# Substitutions in a minibinder against a LuxR-family regulator

The target was a LuxR C-terminal-related transcriptional regulator from Streptomycetaceae.

Target sequence: MSRPWEPTPGQPLTGRQQEFLQRTADGESWQQIGTAMGLTIGGVGSLSKQVLRKLDARSAAHAVCRGYESGLLGRKPRRPTAQQLSILTLAADGLSNAQIAERLGLPLHAVRNALHETFLLLGVTRRADAIDAARRAGLIPATLRSAA

Starting binder sequence: MSIVEEIMEIVKKLPKKDFEEDFRDAEEDYFGDEDEITELSKKEREMLVELLVFVLVQKEDDEEEIDKKAKKLEKMSAKELVKLFKKIVKALS

Here is the predicted structure of the unmutated complex.
């Protein structure tokens, strides 16, 4: 199947495109990126589109993943952090992101970002798939309720 | 033509298979709950606007035009933004 978003071999990022990718990987919003790089939201959107096309990515998160795979971003840790695993364990217990944030004393956005990064690390796009993958890999406990 | 209509016209022409997952994933990543979107924090509305601008850039290459449209989106109420987002999710499913 030929899609316009498939990788284009040998197409390097420009310096500005590389900076956009790095800042995205560091968790900056488009507003933060725009401020840091002297760009409007339209300028940031244009950079995003260009980077996504060159990396054949559907989203910023997908582009970051491909950036790690291709060596543009250096080496990404292969294991979720302890915080990410704690968040995922609570998600597996059925807590909403707001409940997780309250339980762990974290801002809501930190919980959402941690889950998103965990999905990337596990190679999944859905919460339920992340929980399943982490259980199969032994990264979080099997359901305690079923064990009891 | 309203910004809502323009976005929906772009969405109708998107490759549904590729964007359907992205919008479902964004809904799940950002909200975590399947259907509890009654209000938006300022941070949540900012994230929705970013996603909508991502839709706009699929058709529009002109940064100044994207900026004008983004300003219209940023002035929309939380209810309007959520309604538009849910409409997109449904159109892509």
């Amino acid at each position: 199947m030929s899609r316009p978003w498939e990788p284009t071999p040998g197409q390097p990022l420009t310096g500005r495109q590389q900076e956009f990718l790095q800042r995205t990987a560091d968790g900056e919003s488009w507003q933060q990126i725009g401020t840091a790089m002297g760009l409007t939201i339209g300028g940031v959107g244009s950079l995003s589109k260009q980077v996504l096309r060159k990396l054949d990515a559907r989203s910023a998160a997908h582009a970051v993943c491909r950036g790690y795979e291709s060596g543009l971003l250096g080496r990404k840790p292969r294991r979720p952090t302890a915080q990410q695993l704690s968040i995922l364990t609570l998600a597996a217990d059925g807590l909403s992101n707001a409940q997780i944030a309250e339980r762990l004393g974290l801002p809501l956005h930190a919980v959402r970002n941690a889950l998103h990064e965990t999905f990337l690390l596990l190679g999944v796009t859905r919460r339920a798939d992340a929980i399943d993958a982490a259980r199969r890999a032994g990264l979080i406990p099997a359901t305690l309720r079923s064990a009891a | 033509m309203s910004i809502v209509e323009e976005i929906m016209e772009i969405v109708k022409k998107l490759p549904k298979k590729d964007f359907e997952e992205d919008f479902r994933d964004a809904e799940e990543d950002y909200f975590g709950d399947e259907d509890e979107i009654t209000e938006l924090s300022k941070k949540e509305r900012e994230m929705l606007v970013e996603l909508l601008v991502f839709v706009l850039v699929q058709k529009e290459d002109d940064e100044e035009e994207i900026d004008k449209k983004a300003k219209k989106l940023e002035k929309m109420s939380a209810k309007e933004l959520v309604k538009l987002f849910k409409k997109i999710v449904k159109a892509l499913s």

All structures and binding effects reported here were computed, not measured.

## Binder helix 3 and its neighbors

The first mutant carried Q58→L in helix 3, where the glutamine had grazed target K49. The substitution was a predicted improvement for binding and entered the parent sequence. Leucine also touched K49 only lightly, while binder E21 gained a salt bridge to target R58. A nonpolar side chain may have suited the hydrocarbon stem of the lysine, though the local contacts barely changed.

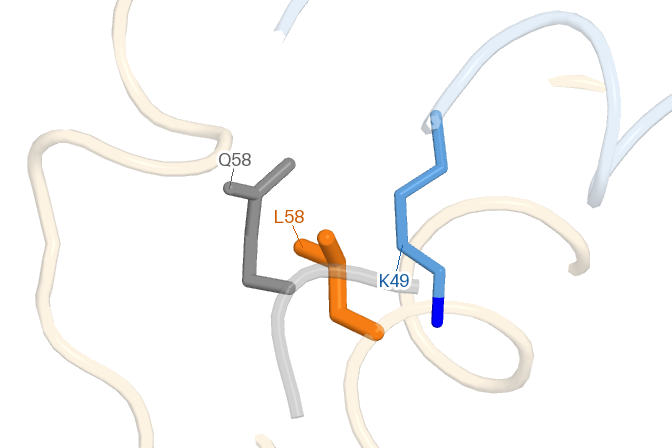
Q58→L beside target K49, with the old side chain in gray, the new one in orange and target residues in blue. Throughout, dashed lines are the polar contacts of just the one model drawn; the description keeps to bonds found in a majority of the models.

The binder was next altered by D29→S + F54→R + E60→F + D67→A. D29 had brushed target H109, R112, N113 and H116, and E60 target K49. F54 had rested against target W30 and L52, and D67 had hydrogen-bonded to target T40 and the G42 backbone. The predicted grip was greatly loosened, and no reliable pose emerged. Placing a charge on a hydrophobic patch and removing the D67 hydrogen bonds were both plausible causes.

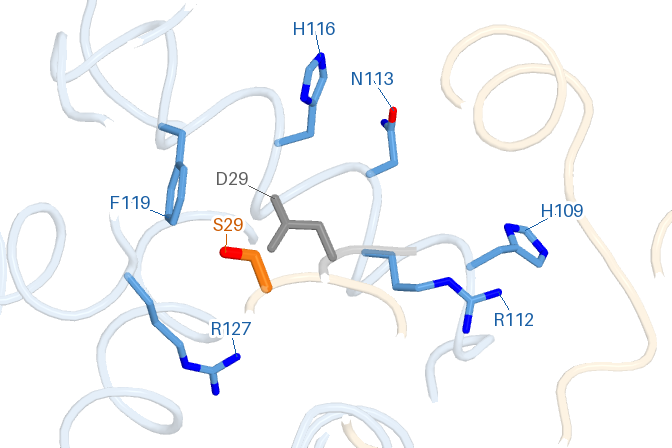
D29→S with target H109, R112, N113 and H116.

E50→K reversed the charge of a residue that lay against target W30 and hydrogen-bonded to it. Scoring predicted essentially unchanged binding, and the parent sequence was retained. Lysine lost the hydrogen bond but still lay along the ring, so the nonpolar contact probably mattered more than the bond.

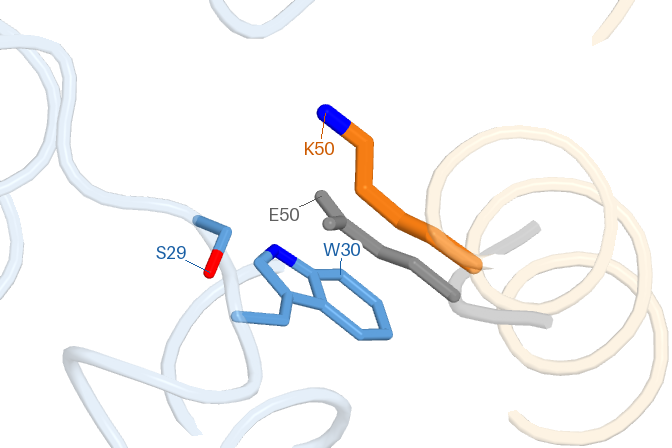
E50→K beside target S29 and W30.

M47→R replaced a helix 3 methionine that had no persistent target contact. In simulations, this mutant was predicted to bind more favorably than the parent sequence, which it then succeeded. Arginine made no persistent contact either, although binder E21 gained a hydrogen bond to target S59. The contacts offered no direct explanation for the gain.

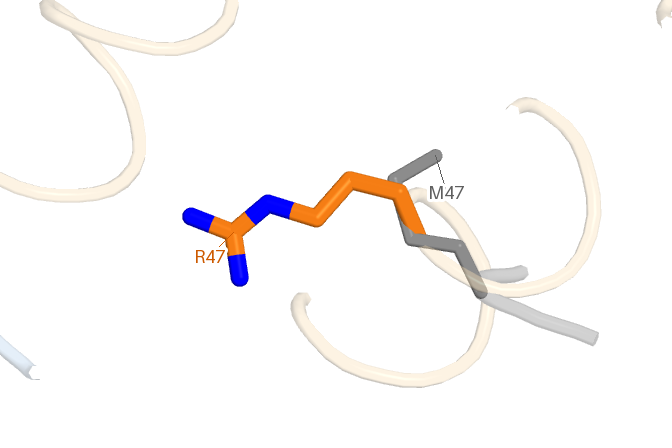
M47→R, with no target residue near enough to be drawn.

L58→N changed the leucine, which by then sat firmly against target K49. It was a predicted setback for binding and was dropped. Asparagine only skimmed K49, and the pose shifted: binder D29 gained a salt bridge to target R112, while binder E21 and D22 lost packing against target R58 and S59, respectively. Like the earlier glutamine, this polar amide seemed less suited than leucine to the lysine stem.

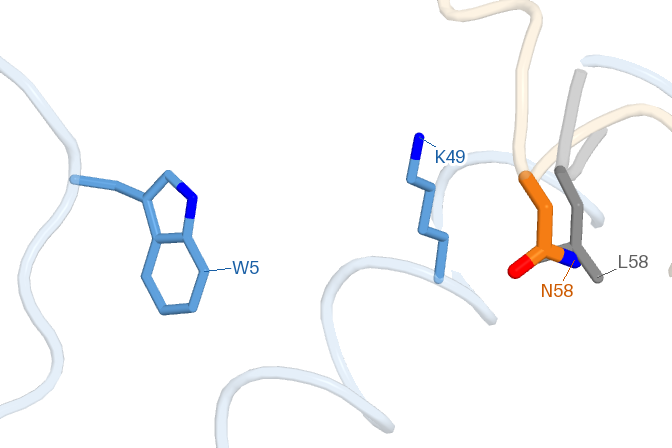
L58→N near target W5 and K49.

## Acidic residues of helices 2 and 3

One mutant combined E21→Y + E46→D + E50→K + E60→Y. E21 had formed a salt bridge to target R58 and hydrogen bonds to S59 and T125. E46 had engaged target S29 and Q31, E50 had bonded to target W30, and E60 had grazed target K49. The modelled grip weakened. Y21 kept only packing against R58, D46 scarcely reached Q31, K50 stayed against W30, and Y60 remained peripheral. Since E50→K alone had been neutral, the polar bonds lost at positions 21 and 46 were likelier causes.

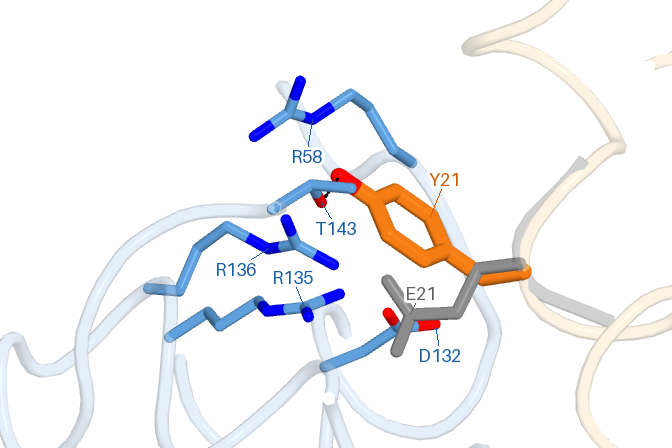
E21→Y with target R58, D132, R135 and R136, the old binder overlaid on the new pose.

E21→D + E50→D + L58→M + D67→E changed the residues facing target R58 and S59, W30, K49, and T40 and G42, respectively. Scoring pointed to much poorer predicted binding, and the binder could not be placed with confidence. Every charge was conserved, which suggested that side-chain length and shape mattered, although no individual substitution could be blamed.

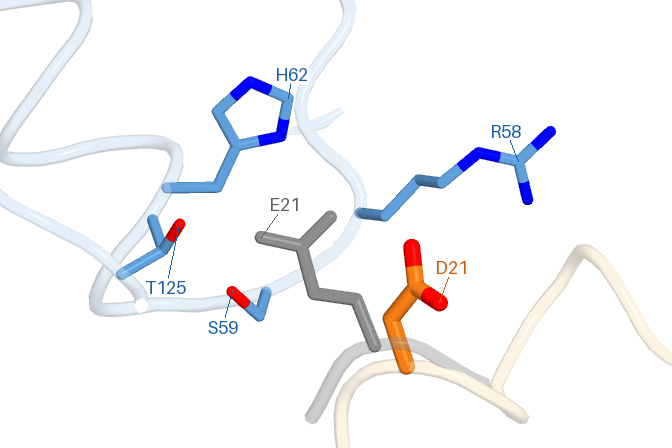
E21→D with target R58, S59, H62 and T125.

Another mutant carried D25→E + D29→N + E36→N + E44→D. D25 had lightly touched target T125 and R126, and D29 had met target F119 and bonded through its backbone to N97. E36 had no lasting target contact, whereas E44 had lain against target H109 and formed a salt bridge to R112. The simulated complex was more favorable than that of the parent sequence, and all four substitutions were carried forward.

The longer E25 hydrogen-bonded to target H116 and rested against F119 and T125. N29 added hydrogen bonds to target N97 and the R112 backbone, and nestled against R112 and L115. D44 kept the salt bridge, and N36 stayed clear of the target. Binder E28 gained a bond to the target R127 backbone, while binder E21 lost its bond to target T125. Greater reach at position 25 and an amide able to donate hydrogen bonds at 29 were plausible contributors, but neither was tested alone.

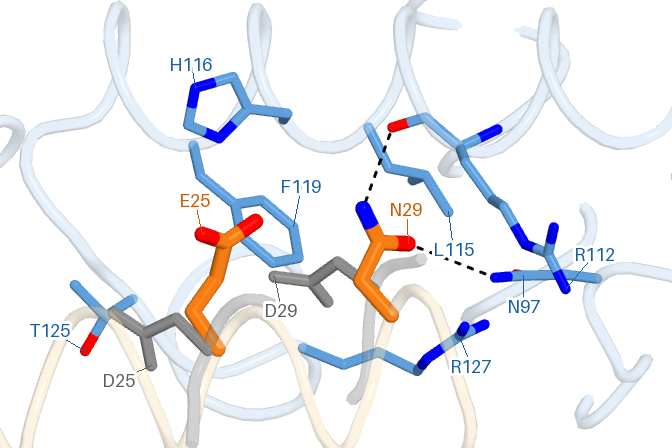
D29→N and D25→E with target N97, R112, L115, H116, F119 and T125.

## The surfaces around target W30, H116 and R127

E25→D + V49→P + E50→K + E60→V altered the contacts with target H116, F119 and T125 (from E25) and W30 (from E50), along with slight ones to I41 (from V49) and K49 (from E60). The combination was a severe predicted setback, leaving the binding mode unresolved. Proline lacks the backbone NH that a helix needs and may have distorted helix 3, while aspartate probably gave up the reach of E25.

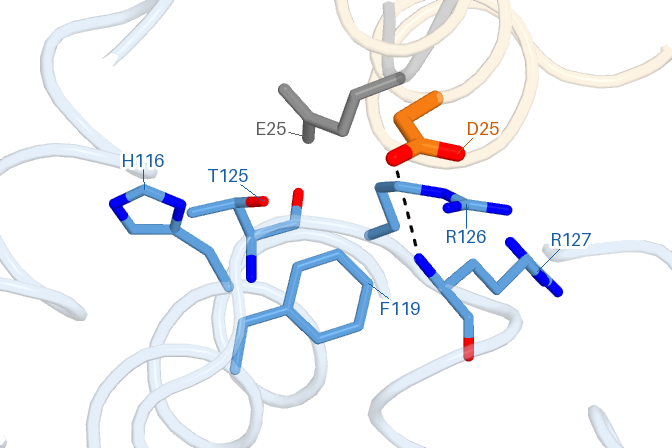
E25→D with target H116, F119, T125, R126 and R127.

The binder was then modified by E28→D + S41→L + E50→W + F54→V. E28 had bonded to the target R127 backbone, S41 had adjoined target H109, E50 had met target W30, and F54 had covered target W30, S48, K49 and L52. The binder's computed hold was far weaker, with no dependable pose. Valine may have been too small to fill the space left by phenylalanine, and tryptophan may have crowded target W30.

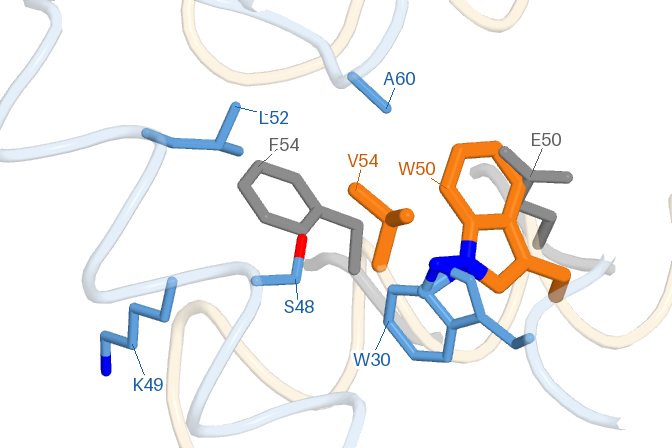
E50→W and F54→V with target W30, S48, K49 and L52.

In E28→H + K43→G + R47→H + E63→Y, the original residues had bonded to target R127 (E28), brushed Q32, H109 and N113 (K43), brushed H116 (R47), and lain over G42, G43 and S46 (E63). Scoring indicated far poorer predicted binding. H28, G43 and H47 made no stable target contact, and binder E25 lost its packing against target F119 and T125. Y63 stayed against target G42 and gained a hydrogen bond to S46, which apparently did not offset the losses. Glycine may also have destabilized helix 3.

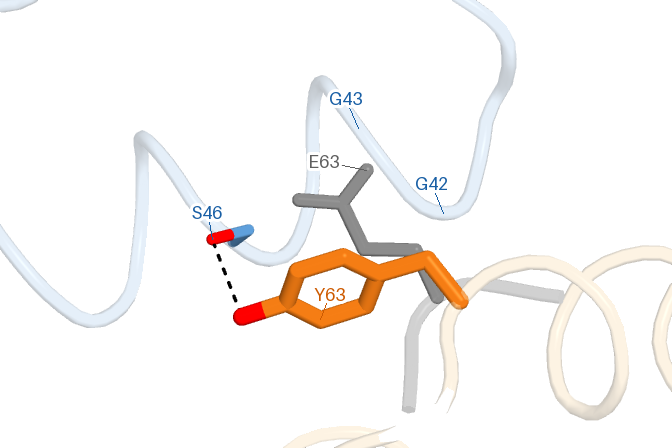
E63→Y with target G42, G43 and S46.

## Helix 2 and the interface margins

D22→A trimmed a side chain that had leaned on target S59. In simulations, the mutant was predicted to bind about as favorably as the parent sequence, which was kept. Alanine only grazed target R58 and S59. Binder E21 lost its bond to S59, and binder E25 switched its hydrogen bond from target H116 to S59. This rearrangement suggested that the aspartate was dispensable and that nearby polar contacts could be exchanged.

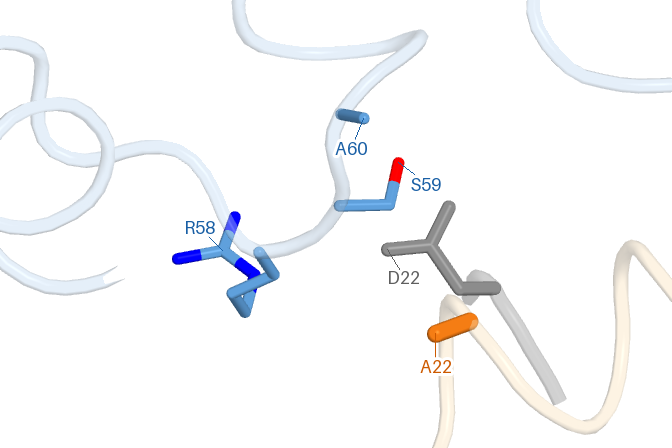
D22→A near target R58, S59 and A60.

E21→S + E28→D + Y30→W + E46→T replaced the partners of target R58 and S59, R127, R112 and N113, and Q31, respectively. Together they were predicted to impair binding. S21 touched target T125 but lost the R58 salt bridge and the S59 bond. The new tryptophan lay against target R112 and H116 without tyrosine's hydrogen bond to N113. D28 still bonded to R127 and T46 gained a bond to Q31, so positions 21 and 30 seemed the likelier sources of the loss.

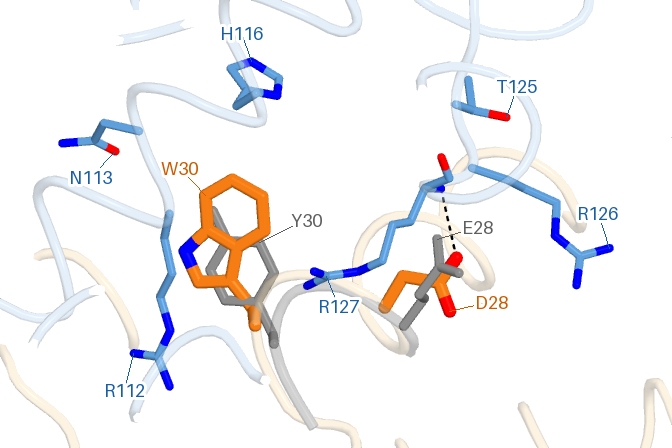
Y30→W and E28→D with target R112, N113, H116 and R127.

A further mutant carried E28→D + K43→R + E50→L + D67→Y. E28 had bonded to target R127, K43 had skimmed target Q32, H109 and N113, E50 had bonded to target W30, and D67 to target T40 and G42. The modelled grip loosened sharply, and the pose was uncertain. The cause was not isolated, but a bulky tyrosine was unlikely to reproduce the close hydrogen bonds of D67.

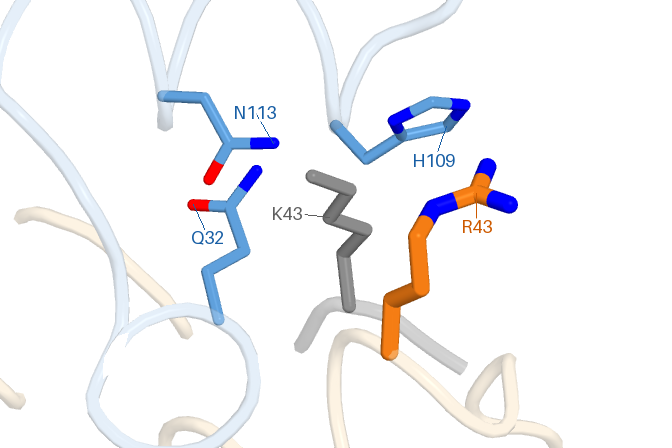
K43→R with target Q32, H109 and N113, the mutant overlaid on the earlier design's pose.

In D18→E + D22→L + E25→Q + D61→F, D18 had grazed target R58, D22 had touched target S59, and E25 had bonded to target H116. D61 had hydrogen-bonded to target W5 and formed a salt bridge to K49. Scoring predicted poorer binding. E18 moved against R58, L22 hardly met S59, and Q25 bonded to the target T125 backbone instead of H116. F61 had no lasting target contact, making loss of the D61 interactions a plausible cause, although binder E21 and E28 also lost hydrogen bonds.

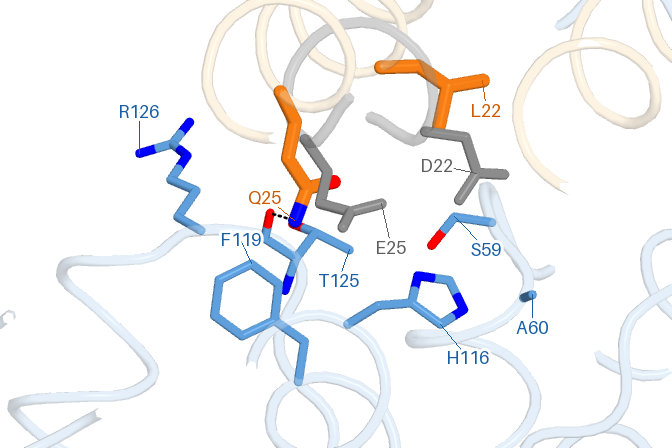
E25→Q and D22→L with target S59, H116, F119 and T125.

D18→F replaced an aspartate in faint contact with target R58. The computed binding roughly matched that of the parent sequence, and the substitution was not adopted. Phenylalanine settled against target W5, and binder R47 against target H116. The aromatic contact was probably too peripheral to add much.

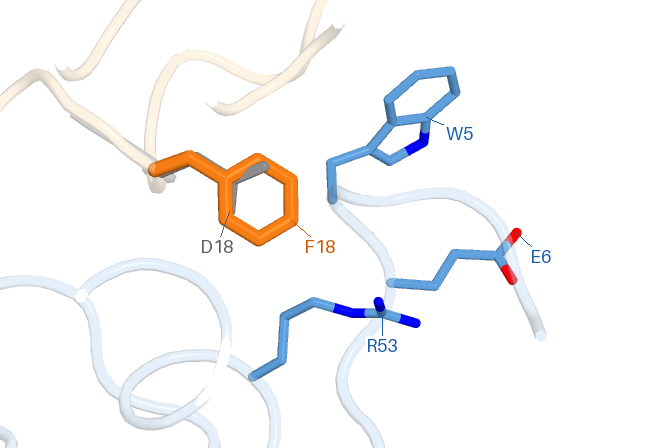
D18→F near target W5, E6 and R53.

## The resulting design

The best design carried D25→E + D29→N + E36→N + E44→D + M47→R + Q58→L. It was predicted to bind far better than the starting binder, with a confidently modelled interface.

Final binder sequence: MSIVEEIMEIVKKLPKKDFEEDFREAEENYFGDEDNITELSKKDRERLVELLVFVLVLKEDDEEEIDKKAKKLEKMSAKELVKLFKKIVKALS

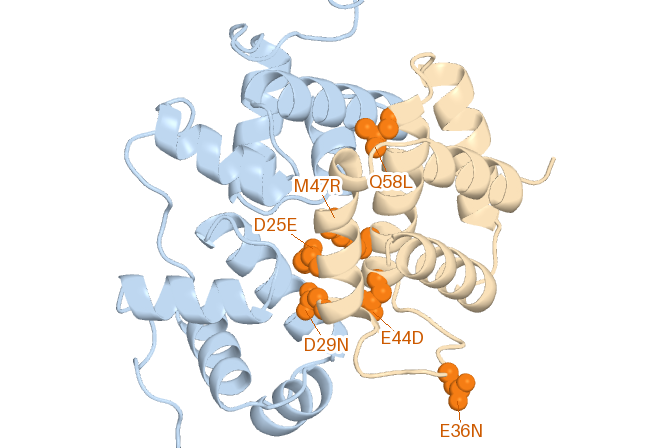
The final complex, with the target in pale blue, the binder in pale orange and the side chains that differ from the start as orange spheres.

## What the target favored

The predictions favored a nonpolar face on binder helix 3, with V53 and F54 against target W30, I41 and L52, and V57 and L58 along target K49. Leucine outperformed glutamine and asparagine at position 58. Arginine was preferred to methionine at 47, for reasons the contacts did not reveal.

Around this face, the favored binder placed carboxylates opposite target hydrogen-bond donors and positive charges: E21 at R58, E25 at H116, E28 at the R127 backbone, D44 at R112, D61 at W5 and K49, and D67 at T40 and G42. Binder N29 and Y30 supplied hydrogen bonds around target N97, R112 and N113. Most of this evidence came from combined substitutions, so individual contributions remained uncertain.

Binder positions 18, 22 and 50 each tolerated a single substitution without predicted gain. With the same caution about combinations, the predictions argued against replacing binder F54, D67 or E21, removing the carboxylate at 61, or introducing proline or glycine into helix 3.